The target is a restriction endonuclease type IV Mrr domain-containing protein.

Target sequence, possibly a single domain: MSTSPTQLTLKALRKQGYRAAVVEKWNHHVKIRQDLFGIIDVLAVGNGETVAVQCTTYSNVSSRVNKIADSDAIDDIRDAGWKVLVHGWRKPKHRWECREVDVS

Starting nanobody, numbered sequentially along the chain: QGQLVESGGGLVQPGGSLRLSCADAGDFFYVYDFAWYRQAPGKERELVARISSKGRTEYADFVKGRFTISRDNAKSTLYLQMNSLKPEDTAMYYCARIRGLSIDLSLAYWGQGTRVTVSA

Structure prediction before any mutation:
């Protein structure tokens, strides 16, 4: 199964009426994933707001909240008024479910 | 979504001191920015002080060094130390979880408030 947390969040945000895009990318030269501002996988606009989402598995949510808290970028993102979320995905009974933590 | 509960208000004489506390029952206090606001009767809420998750602070001009905002992430508690209190400091004091240092109050999540009265 190649379904990623990033793609799951993208689909969910689009269903909620946002214009959403994946903003992380794989850097082949250094073999790392480069998140936007180090902490954002999906960026969405709509419903009167800008929403930035770090996407992960359900068990990693607290780790990603800590990553956001330690980020050099979070103050600037908050000062811009963006909503910042962590999405943690799992599939315990053949359907996907998401833990969403608002860390704005 | 956490609940913010203020305490520490009361009646105090001019020149006195009070320490306000704001306890957050939520899980991720350490990640958020917080502020104290106040509202005197017939006036709009006004910023008193704010503190980022990394400890950056800003104060309203009327504070003039009399108040200190602080946070204890281990206790999930925000504080406002108020010294040299004046009658014009009489107000309801609210803690708020805010989004950055923006003045847009629509982005804030508010506590219920604690009353401070400064009179002879």
């Amino acid at each position: 199964m190649s379904t990623s947390p990033t793609q799951l969040t993208l689909k969910a945000l689009r269903k909620q009426g946002y214009r959403a895009a994946v903003v992380e990318k794989w850097n082949h030269h250094v073999k790392i994933r480069q998140d936007l501002f180090g902490i954002i996988d999906v960026l969405a606009v709509g419903n009167g707001e800008t929403v930035a989402v770090q996407c992960t598995t359900y068990s990693n949510v607290s780790s990603r909240v800590n990553k956001i808290a330690d980020s050099d970028a979070i103050d600037d993102i908050r000062d811009a008024g963006w909503k910042v979320l962590v999405h943690g995905w799992r599939k315990p009974k053949h359907r996907w479910e998401c833990r969403e933590v608002d860390v704005s | 979504q956490g609940q913010l509960v203020e305490s520490g208000g009361g009646l105090v004489q001019p020149g006195g001191s009070l320490r306000l506390s704001c306890a957050d029952a939520g899980d991720f206090f350490y990640v958020y920015d917080f502020a104290w606001y106040r509202q005197a009767p017939g006036k709009e809420r006004e910023l008193v002080a704010r503190i980022s998750s990394k400890g950056r602070t800003e104060y309203a001009d009327f504070v003039k060094g009399r108040f200190t905002i602080s946070r204890d992430n281990a206790k999930s508690t925000l504080y406002l130390q108020m010294n040299s209190l004046k009658p014009e400091d009489t107000a309801m004091y609210y803690c708020a979880r805010i989004r950055g240092l923006s003045i847009d109050l629509s982005l804030a999540y508010w506590g219920q408030g604690t009353r401070v009265t400064v009179s002879a």

Every structure, gain, loss and tie below is a computational estimate rather than a measurement.

Step 1. In what direction, if any, would Tyr32→Ile in the binder's CDR1 loop move binding?

Result: Downward, by prediction. Tyr32 lies against the target's Asp102 and Val103 and hydrogen-bonds to the backbone of Asp102. Isoleucine keeps some greasy character but has neither the flat ring nor the hydroxyl, and the variant cannot be placed reliably on the target. The template, meaning the best design so far and the basis for the next swap, remains the starting sequence.

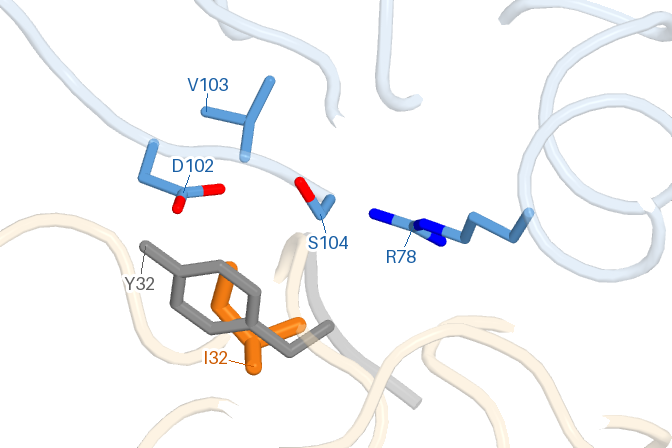
Tyr32→Ile, with the old side chain in gray, the new one in orange, and target residues Arg78, Asp102, Val103 and Ser104 in blue. Each close-up shows one of several predicted models, with close polar atoms joined by dashes; a bond that most other predictions lack is treated as absent in the text.

Step 2. Can the Tyr32→Val variant out-bind the template?

Result: No, it is predicted to fall short. Valine is smaller still than isoleucine, and again no dependable binding arrangement emerges. Together, the two swaps suggest that a branched hydrocarbon cannot replace tyrosine's reach toward the target's Asp102 and Val103, though they don't separate the value of the ring from that of the hydrogen bond. Tyr32 stays.

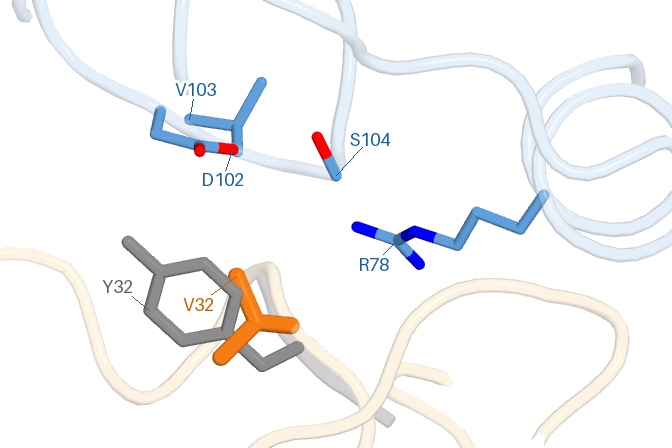
Tyr32→Val beside target residues Arg78, Asp102, Val103 and Ser104.

Step 3. Is the Tyr30→Arg variant, also altered in CDR1, a stronger or weaker binder than the template?

Result: Stronger, as modelled. Tyr30 rests on Asn66 and Ala69 of a target helix and hydrogen-bonds to Asn66. Arginine keeps a hydrogen bond to Asn66 and adds a salt bridge to the target's Asp70, so a positive charge plausibly suits this acidic spot better than a neutral ring. The gain comes even though the binder's Arg99 loses some contacts around the target's Arg78, Gly81 and Trp82. Arg30 joins the template.

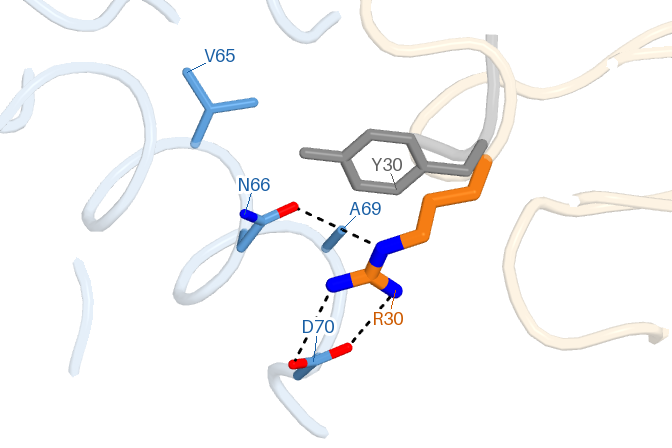
Tyr30→Arg with target residues Val65, Asn66, Ala69 and Asp70.

Step 4. What happens to binding if we go with Arg99→Trp in the binder's CDR3?

Result: Predicted binding gets much weaker. In the template, this arginine sits against Gly81 and Ser104, both in target loops. With tryptophan, the complex is too uncertain to read contacts from. A likely explanation is that a rigid double ring cannot follow the path of a slender, flexible side chain or supply its charged tip. Arg99 is retained.

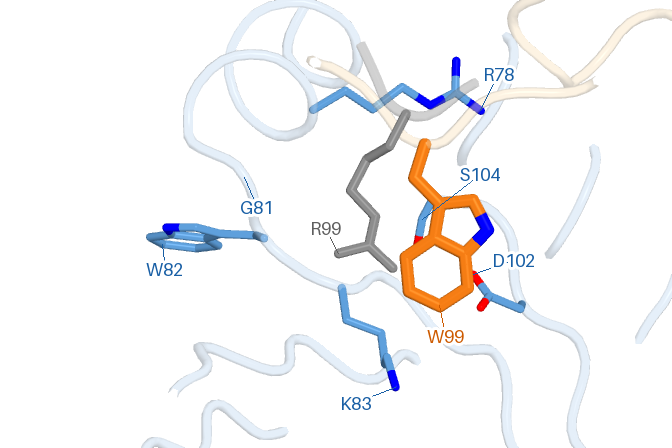
Arg99→Trp among target residues Arg78, Gly81, Trp82, Lys83, Asp102 and Ser104.

Step 5. How does Glu58→Asp in CDR2 affect the binder's affinity?

Result: There is no discernible effect on computed affinity. Neither residue makes lasting contact with the target. The swap shortens the side chain by one carbon and keeps its negative charge, so a tie is unsurprising. The template keeps Glu58.

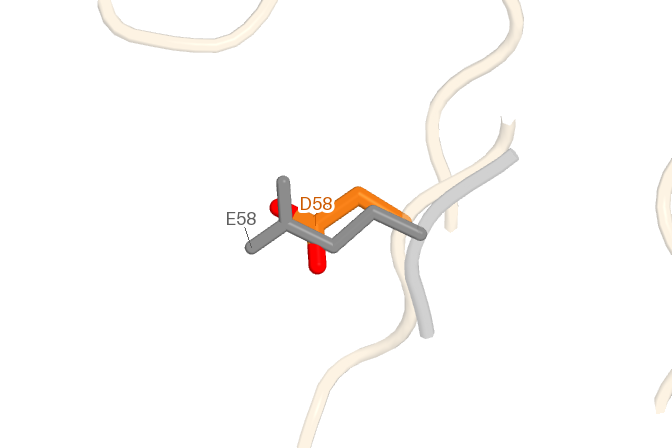
Glu58→Asp, with no target residue near enough to be drawn.

Step 6. True or false: with Phe28→Gln in CDR1, the binder no longer binds as well as the template?

Result: False; it is expected to bind about as well. Phe28 covers the target's Ser62, Val65 and Val101, whereas glutamine only grazes Val65. Meanwhile, the binder's Ser52 gains a hydrogen bond to target Asp75, and its Lys54 trades a hydrogen bond to the backbone of target Ser71 for packing against Asp70 and Ile74. These CDR2 shifts may offset the missing ring. With no net gain, Phe28 remains.

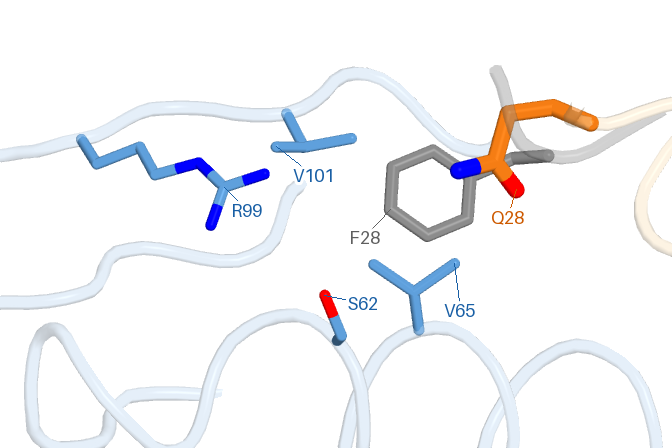
Phe28→Gln next to the target's Ser62, Val65, Arg99 and Val101.

Step 7. Which way, if at all, would Ile98→Leu in CDR3 move binding?

Result: Downward, in the prediction. Both isomers merely brush the target's Ser104, and the binder's Lys54 even picks up contacts with target Ile74 and Asp75. The contacts therefore don't explain the loss. Isoleucine branches closer to the backbone, which might help shape the base of CDR3, but that is conjecture. Ile98 stays.

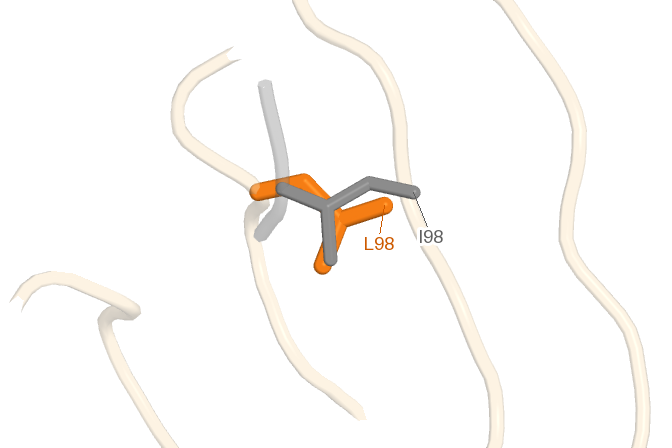
Ile98→Leu, with no target residue within drawing range.

Step 8. Can a variant with Val31→Asp in CDR1 out-bind the template?

Result: No, its modelled binding falls far short. Val31 nestles against Val65 and Ala69 on a target helix, while its backbone hydrogen-bonds to the target's Arg78. The aspartate variant finds no convincing fit. Pressing a charge against a nonpolar patch means stripping away its water with little in return, which probably contributes here. The swap is dropped.

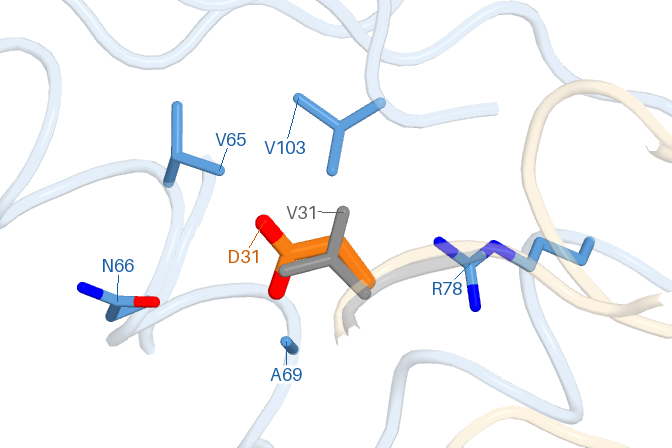
Val31→Asp, laid onto the earlier design's pose, with target residues Val65, Asn66, Ala69, Arg78 and Val103.

Step 9. Does Ile103→Thr in CDR3 make a stronger or weaker binder than the template?

Result: A much stronger one, by prediction. Neither isoleucine nor threonine holds a steady contact with the target, so the effect looks indirect. The binder's Arg99 regains its packing against target Arg78 and Trp82 and its hydrogen bond to the Gly81 backbone. In exchange, CDR2 gives up the hydrogen bonds from Ser53 to target Arg78 and from Lys54 to the target's Asp70 backbone, plus a salt bridge from Arg56 to target Asp79.

Perhaps the smaller, more polar threonine lets CDR3 settle in a way that seats Arg99 better. Thr103 joins Arg30 in the template.

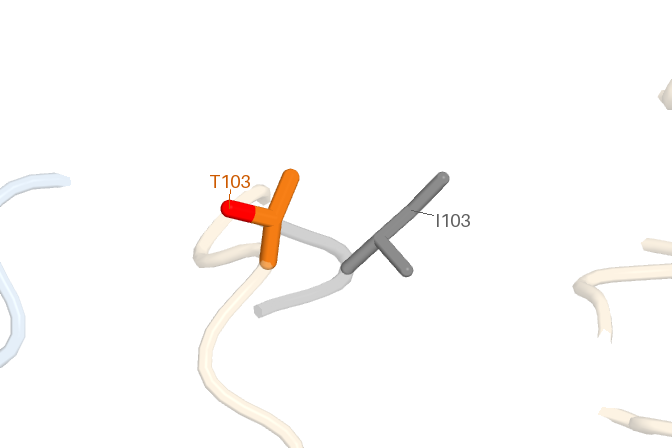
Ile103→Thr, with no target residue close enough to appear.

Step 10. What happens to binding with Val31→Tyr in CDR1?

Result: Computed binding gets far weaker. Valine still sits on the target's Val65 and Ala69 in the template, but the tyrosine variant has no trustworthy placement. Its large ring may simply not fit against the helix. Since both a small charged residue and a bulky aromatic fare badly, this position seems to need something compact and nonpolar. Val31 is kept.

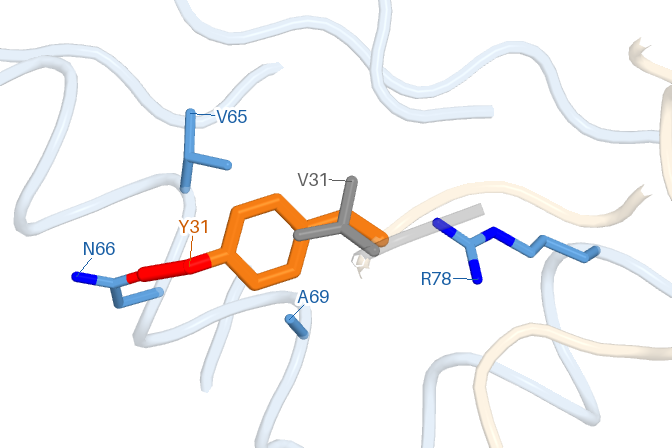
Val31→Tyr with target residues Val65, Asn66, Ala69 and Arg78.

Step 11. What effect does Arg99→Leu in CDR3 have on the binder's affinity?

Result: Predicted affinity decreases sharply. Arginine now lies along the target's Arg78, Gly81, Trp82, Lys83 and Ser104, hydrogen-bonding to the backbones of Gly81 and Trp82. Leucine touches only the target's Asp102 and Ser104, and its side chain cannot form hydrogen bonds. The binder's Leu101 also loses its backbone bond to target Asp79, and a reshuffle of CDR2 contacts doesn't make up the difference.

Taken with the tryptophan swap, this suggests that hydrophobic bulk is no substitute for arginine's long reach and polar tip. Arg99 stays.

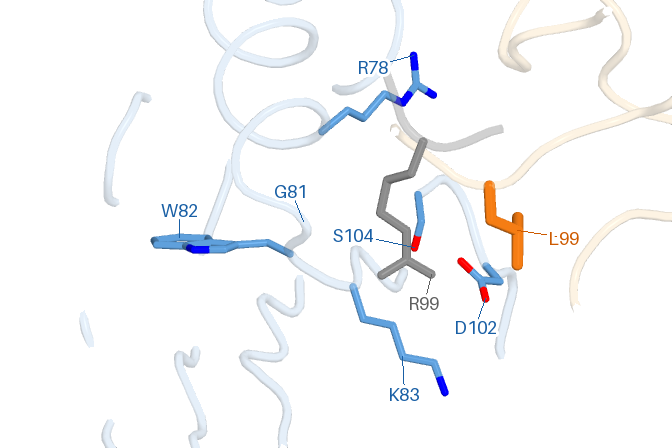
Arg99→Leu among target residues Arg78, Gly81, Trp82, Lys83, Asp102 and Ser104.

Step 12. True or false: with Ser52→Arg in CDR2, the binder holds the target less well than the template does?

Result: False; it is now predicted to bind better. The short serine has no consistent target partner. Arginine reaches a target helix, leans on Asp75 and forms salt bridges with both Asp75 and Asp79. These acids are about one helical turn apart, so a single broad, positively charged tip can engage both, which probably accounts for the gain. Arg52 enters the template.

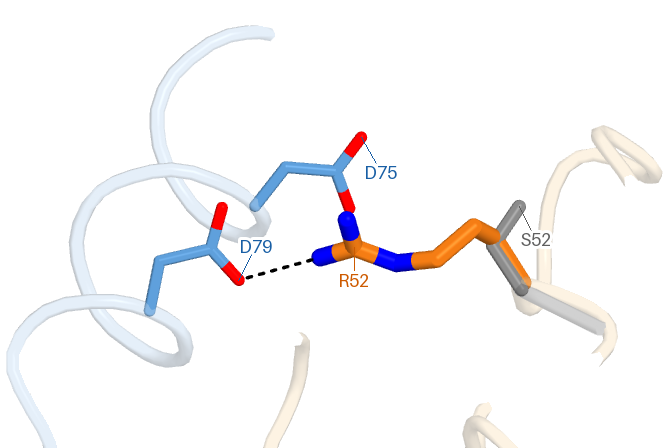
Ser52→Arg with target residues Asp75 and Asp79.

Step 13. In what direction, if any, would Arg30→Lys in CDR1 shift binding?

Result: No direction; modelled binding stays about where it is. Arginine hydrogen-bonds to the target's Asn66 and pairs with Asp70, while lysine only skims Asn66. The tie suggests that those particular bonds are dispensable, and that the earlier gain over tyrosine may owe more to having a flexible, positive side chain near an acidic surface. The template retains Arg30.

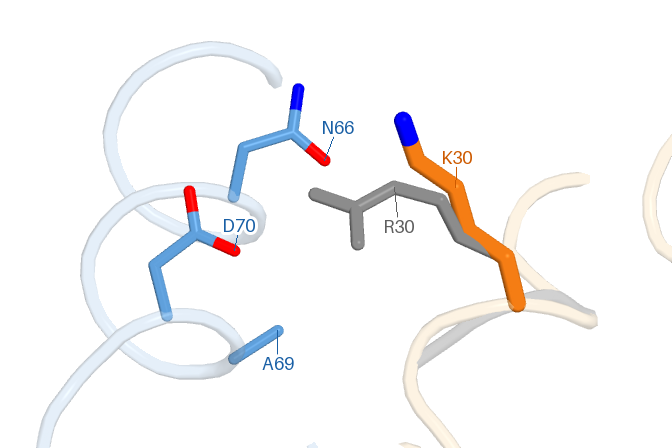
Arg30→Lys beside target residues Asn66, Ala69 and Asp70.

Step 14. Can a variant with Leu101→Ile in CDR3 out-bind the template?

Result: No, the prediction is a tie. Both residues rest against the target's Asp79 and hydrogen-bond to it through their own backbone. Moving the side chain's branch point leaves both interactions intact, which fits the outcome. Leu101 remains.

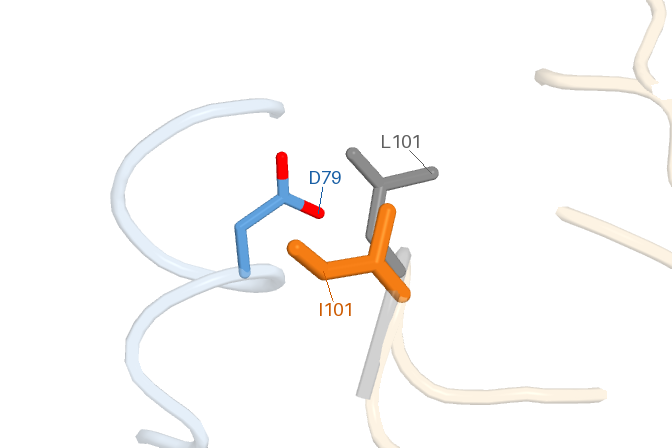
Leu101→Ile next to target residue Asp79.

Step 15. Is the Asp27→Glu variant, changed in CDR1, a stronger or weaker binder than the template?

Result: Neither; it is computed to be about on par. Aspartate hardly reaches the target's own Arg99, a strand residue, while the longer glutamate forms a salt bridge with it. A new salt bridge need not pay off, and here the cost of shedding water and pinning down two flexible side chains may cancel the attraction. Asp27 stays.

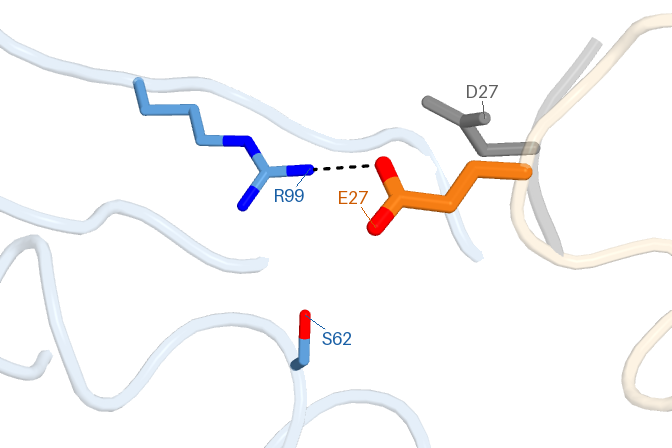
Asp27→Glu with the target's Ser62 and Arg99.

Step 16. What happens to binding if we go with Leu101→Ala in CDR3?

Result: Nothing really; predicted binding is roughly unchanged. Alanine loses leucine's packing against the target's Asp79 but keeps the backbone hydrogen bond. The binder's Arg52 also lets go of target Asp75, with no evident penalty. Since leucine, isoleucine and alanine all tie, the backbone seems to matter more here than the side chain. The template is unchanged.

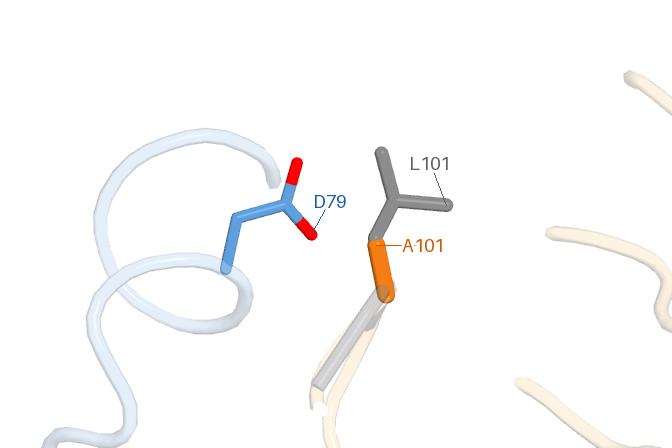
Leu101→Ala next to target residue Asp79.

The best design overall carries Tyr30→Arg, Ser52→Arg and Ile103→Thr. It is predicted to bind far better than the start, and its interface is modelled with confidence.

Final sequence: QGQLVESGGGLVQPGGSLRLSCADAGDFFRVYDFAWYRQAPGKERELVARIRSKGRTEYADFVKGRFTISRDNAKSTLYLQMNSLKPEDTAMYYCARIRGLSTDLSLAYWGQGTRVTVSA

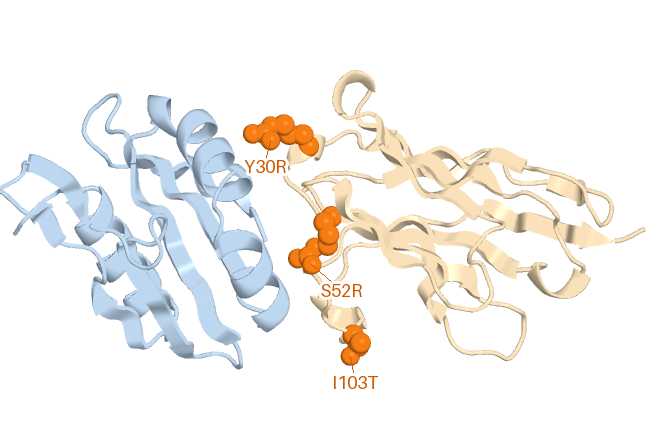
The whole final complex, with the target in pale blue, the binder in pale orange and the side chains that differ from the start as orange spheres.

So what does this target want from a binder? The predictions favor positive charge facing its acidic helices: arginine or lysine at binder position 30, near target Asp70, and arginine at 52, near target Asp75 and Asp79. They also favor keeping three apparent anchors. These are a compact, nonpolar Val31 against target Val65 and Ala69, Tyr32 reaching target Asp102 and Val103, and Arg99 lying along the target loop around Gly81 and Trp82. The binder's Asp33 and Lys54 make contacts too, but no swap tests them.

Within CDR3, the predictions prefer threonine to isoleucine at 103 and isoleucine to leucine at 98, although neither position has much direct contact. Binder positions 27, 28, 58 and 101 tolerate the swaps tried. The changes to avoid are branched aliphatic residues at 32 and, with the largest predicted losses, an acid or a bulky ring at 31 and a hydrophobic replacement for the binder's Arg99.